# Mutating a nanobody against acylphosphatase

The target, acylphosphatase: MKKRLEAKVYGRVQVVMFRDFTQRNARKLGLTGFARNETDGTVWVVAEGEEEKLKLLLAKLNRGPMFARVEEVEIEWKEPSGKFRDFAIEYAN

The starting nanobody, numbered sequentially along its chain: QLQLVESGGGLVQAGGSMRLSCAASRNFTFLVVGWHRQAPGKQRELVAKIIEGELIYADSVKGRFTISRDNTKNTVYLQMNSLKVEDTAVYYCAAISYEDLKYYWGQGTQVTVSS

Predicted structure:
């Protein structure tokens, strides 16, 4: 079943290649969406795809890459938009 | 509905030990389970968590605290040794359930470390 995960990642999560980490894992899992650094120091993640694959991505987000320290991940589940074709890194929008 | 209930908190002297328990109301598989704490006037912070069998600790508690679980009792433990006054906080159990993908928080248990 296709779902949409929206996640706000708190902690030492910027300037530690978190968005690269997220993109690589999302692509391996066949998920689409994006990851973006936010001005409040968090990372915003939107991912769409199969629920089982989104579960695996969520576990990866809670772990983070080697130099990250993930304090908390706020999550929300929504209906998929179907708008994404790939998993992108959004920069400084 | 899954509920998490913390127990084991209380007053302890510095240098002492205490074990917190987090009991789940039903058998469940978690994606993430762990402990957070909030000291007066501070933001809530991660203490320890279990992800995919890996144990992750905040730097301030490494070597002193141990997180573990007993799957047969649906219970997660936090063993706290060599306690310091700065460990004084409300300790919260939190988990993401694999089954419904929701984040669950307990009500918290007070730990007070006296000098």
């Amino acid at each position: 079943m296709k779902k949409r995960l929206e996640a706000k990642v708190y902690g030492r999560v910027q300037v530690v290649m978190f968005r690269d980490f997220t993109q690589r894992n999302a692509r391996k899992l066949g998920l689409t969406g994006f990851a973006r650094n936010e001005t409040d120091g968090t990372v915003w993640v939107v991912a769409e795809g199969e629920e089982e694959k989104l579960k695996l991505l969520l576990a990866k987000l809670n772990r983070g890459p080697m130099f990250a320290r993930v304090e908390e991940v706020e999550i929300e589940w929504k209906e998929p938009s179907g708008k994404f074709r790939d998993f992108a890194i959004e920069y400084a929008n | 509905q899954l509920q998490l209930v913390e127990s084991g908190g209380g007053l302890v002297q510095a240098g002492g030990s205490m074990r917190l328990s987090c009991a789940a109301s039903r058998n469940f598989t978690f994606l993430v389970v762990g402990w957070h704490r909030q000291a007066p006037g501070k933001q809530r912070e991660l203490v320890a968590k279990i992800i995919e069998g890996e144990l992750i600790y905040a730097d301030s508690v490494k070597g002193r605290f141990t997180i573990s679980r007993d799957n047969t009792k649906n219970t997660v433990y936090l063993q706290m040794n060599s306690l310091k006054v700065e460990d004084t906080a409300v300790y919260y159990c939190a988990a993401i359930s694999y089954e419904d993908l929701k984040y669950y928080w307990g009500q918290g248990t007070q730990v007070t470390v006296s000098s």

All structures and binding outcomes here were computed, with no laboratory measurement behind them.

## Y103→S

The first mutant replaced Y103 in the binder's CDR3, which rested against the target's V73, with serine. It came out far ahead in the prediction and became the best design so far.

S103 only grazed target V73 and I75, while target A59 traded its contact with binder I51 for one with binder L31. The bulky ring may have kept the nanobody from settling against the target.

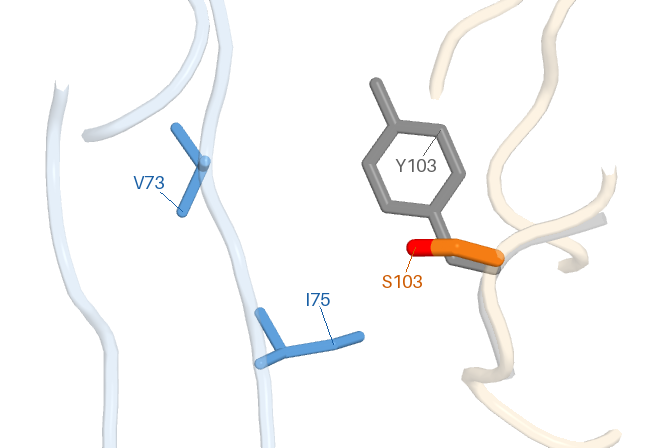
Y103→S beside target V73 and I75, with the old side chain in gray, the new one in orange and target residues in blue. In every panel, a dashed line is a polar contact in that particular model; a bond that most other predictions lack is treated as absent in the text.

## V32→R

In CDR1, V32 lay against N62 on a target helix and was changed to arginine. The mutation was computed to be highly unfavorable and was dropped. No reliable binding arrangement emerged, possibly because a long, charged side chain could not fit where the small valine had sat.

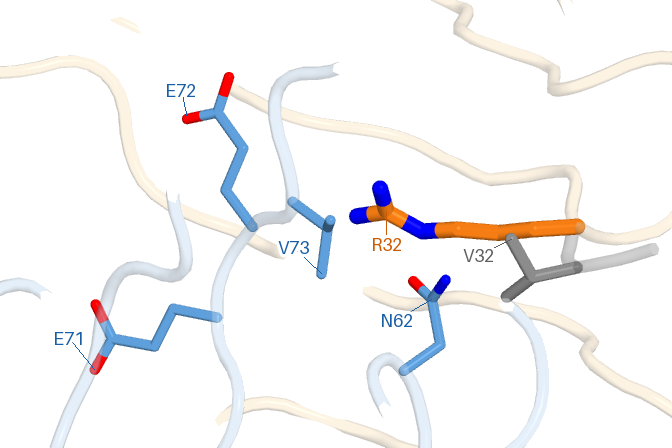
V32→R with target N62, E71, E72 and V73.

## I96→T

Threonine took the place of CDR3 residue I96, which touched I75 on a target strand. Predicted binding was essentially unchanged, and isoleucine stayed. T96 hardly reached I75, so close contact between these two positions did not appear indispensable.

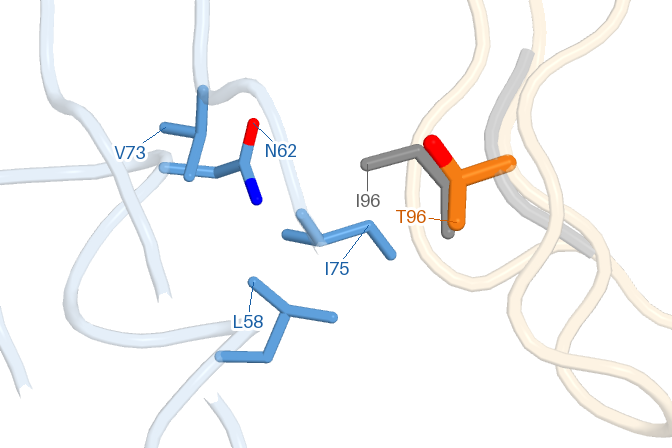
I96→T among target L58, N62, V73 and I75.

## E54→W

The binder's E54, in CDR2, leaned on target R63 and formed a salt bridge with it. A mutant with tryptophan here underperformed the best design so far in silico and was set aside.

W54 still lay against R63 but could not pair with its charge, and binder I51 lost R63 while gaining target A59. The larger surface probably failed to make up for the missing salt bridge.

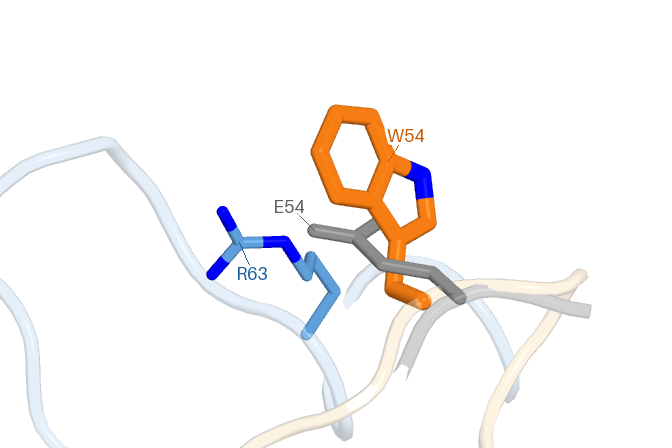
E54→W next to target R63.

## L31→G

L31 in CDR1, nestled against K55, L58 and A59 of the target helix, was mutated to glycine. The modelled interaction got much weaker, so leucine was retained.

The mutant could not be placed on the target with confidence. Glycine has no side chain and makes a loop more flexible, and either effect could have undermined the hold on the helix.

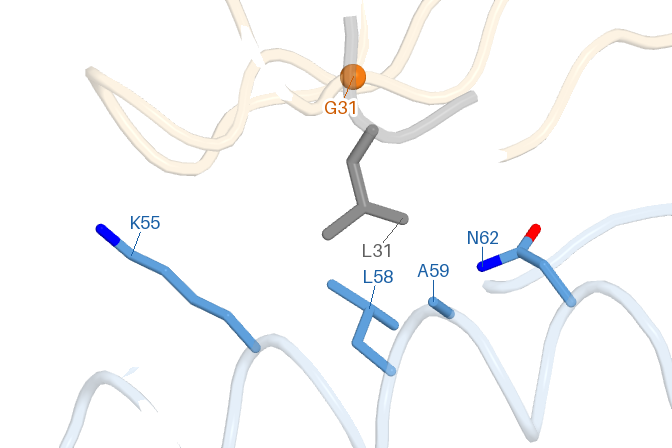
L31→G facing target K55, L58, A59 and N62.

## K49→F and E52→F

Two CDR2 residues became phenylalanine together: K49, which hydrogen-bonded to the backbone of target N62 and V70, and the binder's E52, which brushed target A59. The pair was predicted to diminish binding sharply, and neither mutation was kept.

The mutant's position on the target was uncertain. Phenylalanine cannot donate lysine's hydrogen bonds, a plausible cause, although the effects of the two mutations could not be separated.

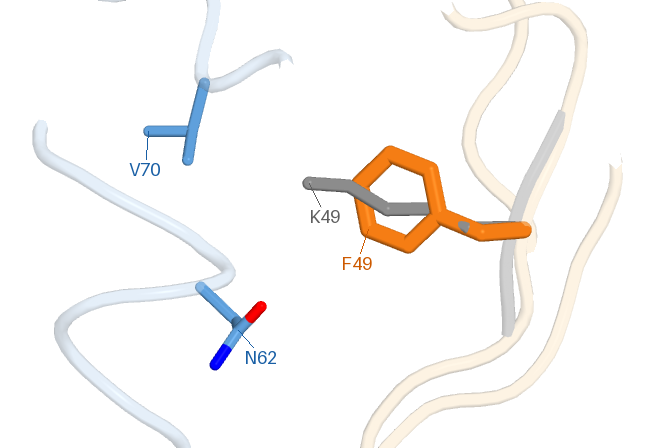
K49→F, overlaid on the earlier design's pose, with target N62 and V70.

## L101→H and S103→F

This CDR3 mutant combined histidine at 101 with phenylalanine at 103. L101 had contacted target K55 and W77, making a backbone hydrogen bond to the latter, while S103 skimmed target V73 and I75. The mutant came out far behind in the prediction and was discarded.

It yielded no trustworthy complex. A ring at 103 may have brought back unwanted bulk, or polar histidine may have suited leucine's site poorly, but neither could be blamed alone.

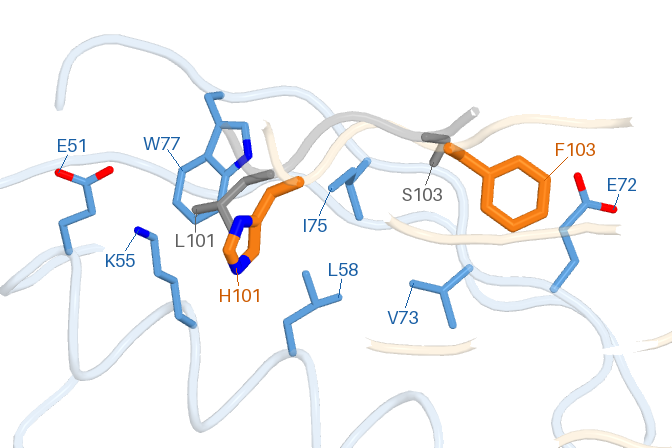
L101→H and S103→F with target residues including K55, V73, I75 and W77.

## V32→E and K49→T

Glutamate replaced binder V32, the neighbor of target N62, and threonine replaced binder K49, the hydrogen-bond partner of the target backbone at N62 and V70. This combination underperformed badly in silico and went no further.

No dependable contacts could be read from it. Threonine was probably too short to reach lysine's partners, and glutamate may have buried a charge, though each mutation's share remained unknown.

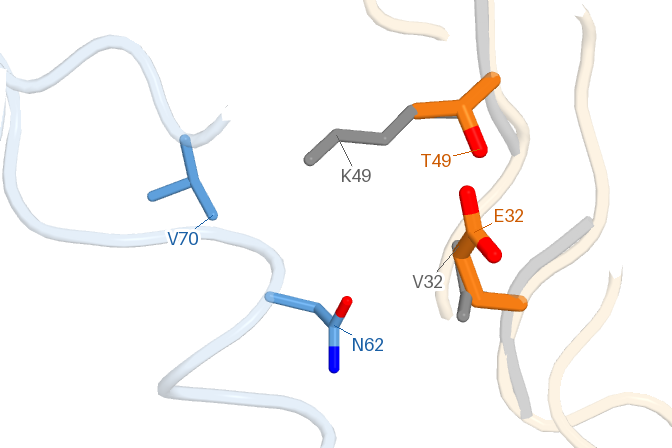
V32→E and K49→T, superimposed on the earlier design's pose, near target N62 and V70.

## L101→F

Binder L101, which sat against target K55 and W77, was next changed on its own to phenylalanine. The mutation was computed to be unfavorable, and leucine remained.

F101 preserved leucine's contacts and added target L58, and binder E52 gained a salt bridge to target R63. However, binder L46 and Y98 lost their backbone hydrogen bonds to target E71 and K55, respectively, and binder I56 parted from R63. Making room for the ring seemed to disturb the wider interface.

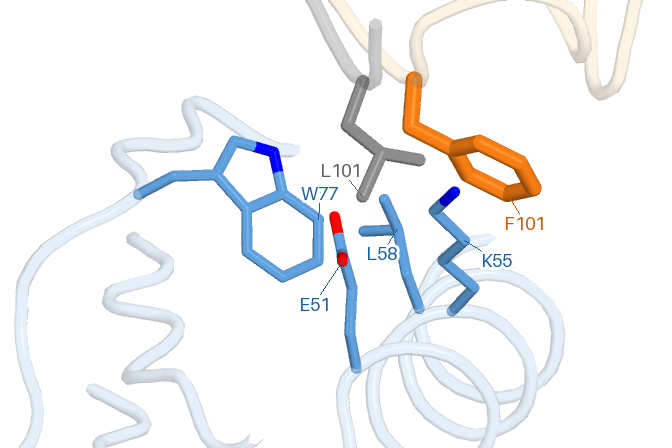
L101→F amid target E51, K55, L58 and W77.

## I96→Q

Glutamine was substituted for binder I96, the nonpolar partner of target I75. The modelled interaction got weaker, and the mutation was not carried forward.

Q96 hydrogen-bonded to target N62 and the backbone of target V73. Binder L101 picked up target L58 and I75 but lost its backbone hydrogen bond to W77. The new bonds may not have repaid that loss and the cost of stripping water from glutamine.

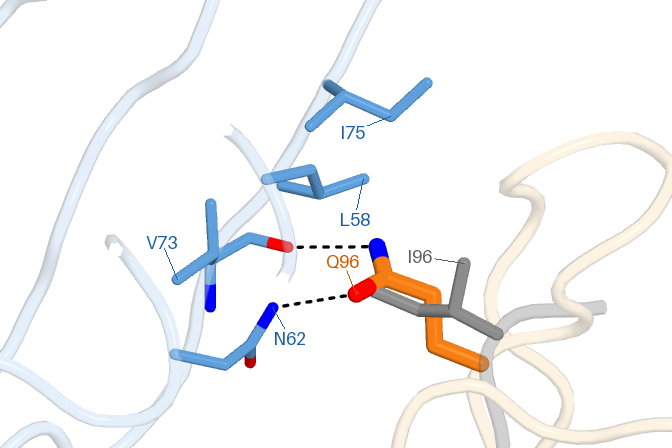
I96→Q with target L58, N62, V73 and I75.

## L31→I

Binder L31, in contact with target K55, L58 and A59, was exchanged for its isomer isoleucine. This mutant outperformed the best design so far in silico and took its place, carrying S103 along.

I31 rested on L58 and A59 but no longer on K55, so the contacts alone did not explain the gain. Branching closer to the backbone may have fitted the helix surface better or steadied CDR1.

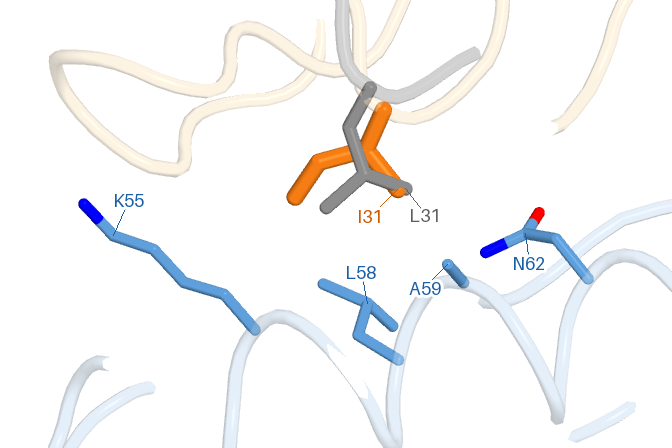
L31→I beside target K55, L58, A59 and N62.

## I31→Y

The binder's new I31, lying on target L58 and A59, was in turn mutated to tyrosine. The change was predicted to diminish binding greatly, and isoleucine was kept. No convincing bound arrangement was found, suggesting that the site had room for an aliphatic side chain but not for a large ring with a polar tip.

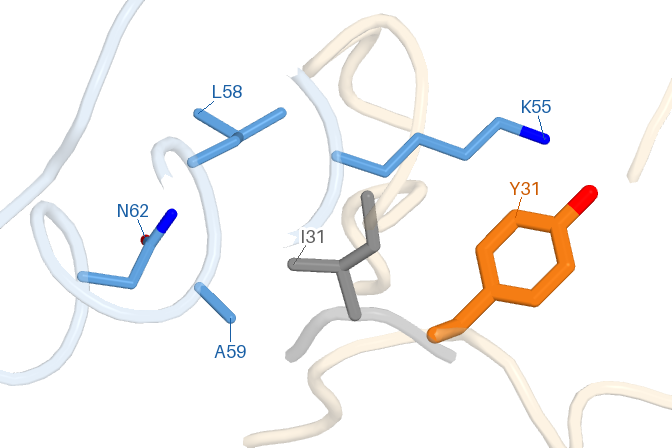
I31→Y, placed on the earlier design's pose, with target K55, L58, A59 and N62.

## I51→V and E52→Q

In CDR2, I51 became valine and E52 became glutamine. I51 had touched target A59, N62 and R63, while the binder's E52 by now lay on A59 and formed a salt bridge with target K60. The double mutant came out ahead in the prediction and became the best design so far.

V51 kept isoleucine's partners, and Q52 stayed on A59 without the salt bridge. These contacts offered no clear reason for the gain, and neither mutation could be credited individually.

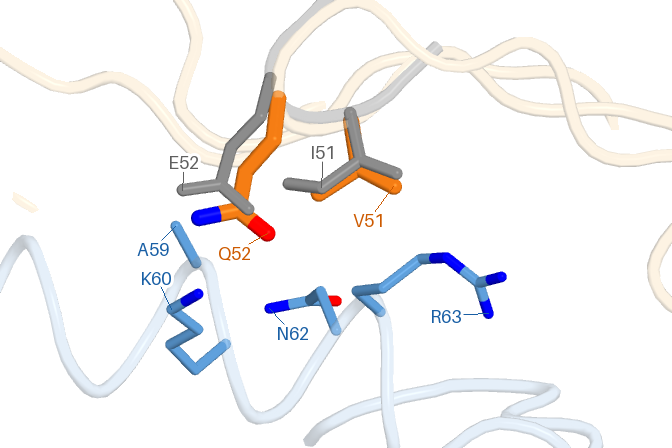
I51→V and E52→Q along target A59, K60, N62 and R63.

## L101→I

Isoleucine was tried in place of binder L101, which now touched target E51, K55 and W77 and retained its backbone hydrogen bond to W77. The mutant underperformed in silico and was rejected.

I101 contacted target K55, I75 and W77, but the E51 contact and the hydrogen bond were gone. Its different branching may have nudged the CDR3 backbone out of alignment.

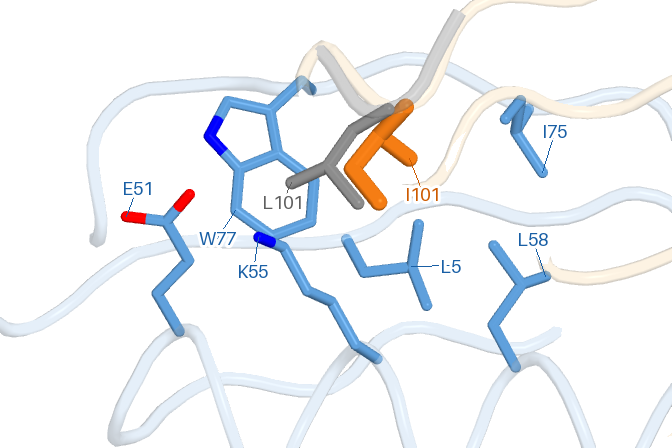
L101→I surrounded by target L5, E51, K55, L58, I75 and W77.

## V32→T

Binder V32, still against target N62, was changed to threonine, which swaps a methyl group for a hydroxyl. The mutation was computed to be unfavorable, so valine stayed.

T32 maintained the N62 contact, while binder I96 lost touch with target I75. Since valine and threonine are so alike in shape, the added polarity was the likelier cause.

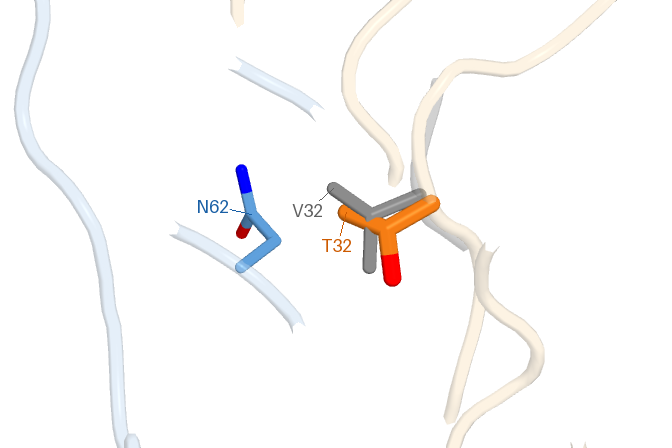
V32→T next to target N62.

## I96→V

Binder I96, now resting on target L58 and I75, was shortened to valine. This mutant came out behind in the prediction and was not adopted.

V96 made only glancing contact with both residues. Looser packing may have contributed, but the similarly sized threonine had been neutral in an earlier design, so the contacts did not fully explain the result.

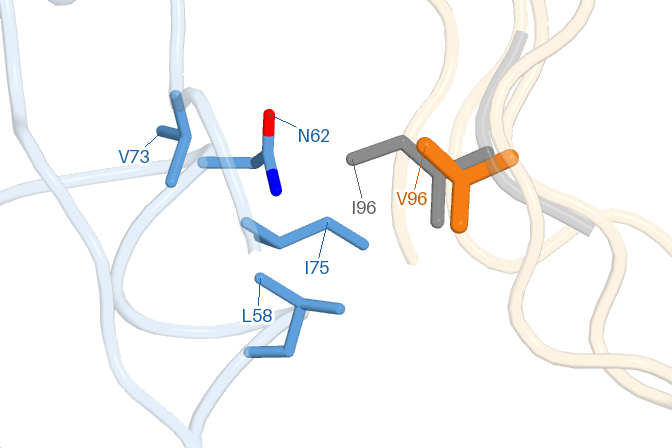
I96→V near target L58, N62, V73 and I75.

## The design with L31→I, I51→V, E52→Q and Y103→S

The best design overall carried these four mutations and far outperformed the starting nanobody in silico, with a confidently modelled interface.

Its sequence: QLQLVESGGGLVQAGGSMRLSCAASRNFTFIVVGWHRQAPGKQRELVAKIVQGELIYADSVKGRFTISRDNTKNTVYLQMNSLKVEDTAVYYCAAISYEDLKSYWGQGTQVTVSS

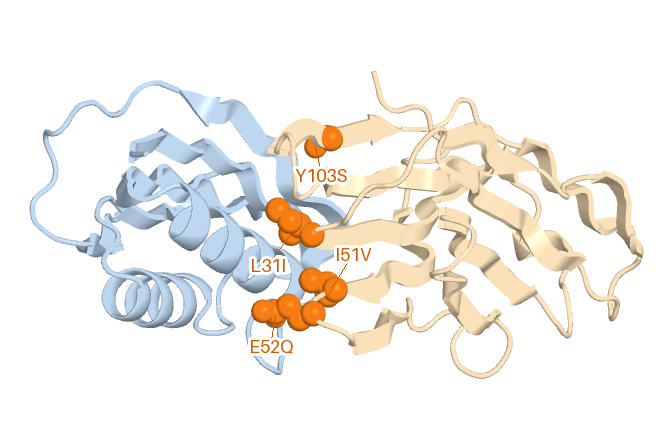
The final complex, with the target in pale blue, the binder in pale orange and the side chains that differ from the start as orange spheres.

## What the predictions favored

Along the target's helical surface, the predictions favored moderately sized aliphatic side chains: binder I31 against K55, L58 and A59, V32 against N62, and V51, tested only alongside Q52, against A59, N62 and R63. In CDR3, I96 spanned target L58 and I75, and L101 fitted against target E51, K55 and W77 with a backbone hydrogen bond to W77.

Polar contacts completed the modelled interface. The predictions supported an acidic residue at binder position 54 for target R63 and, less directly, lysine at 49 for the backbone of target N62 and V70. Other contacts were never tested by mutation. Binder framework residues R44 and D59 formed salt bridges with target E72 and R69, respectively, and H36 and L46 hydrogen-bonded to target E71. Binder I56 lay on target R63, and Y98 engaged the target's E52 and K55.

Small serine was strongly preferred to tyrosine at binder position 103. The predictions argued against glycine or tyrosine at 31, charge or polarity at 32, glutamine or valine at 96, and replacements at 101 that cost backbone hydrogen bonds, even when they added new contacts.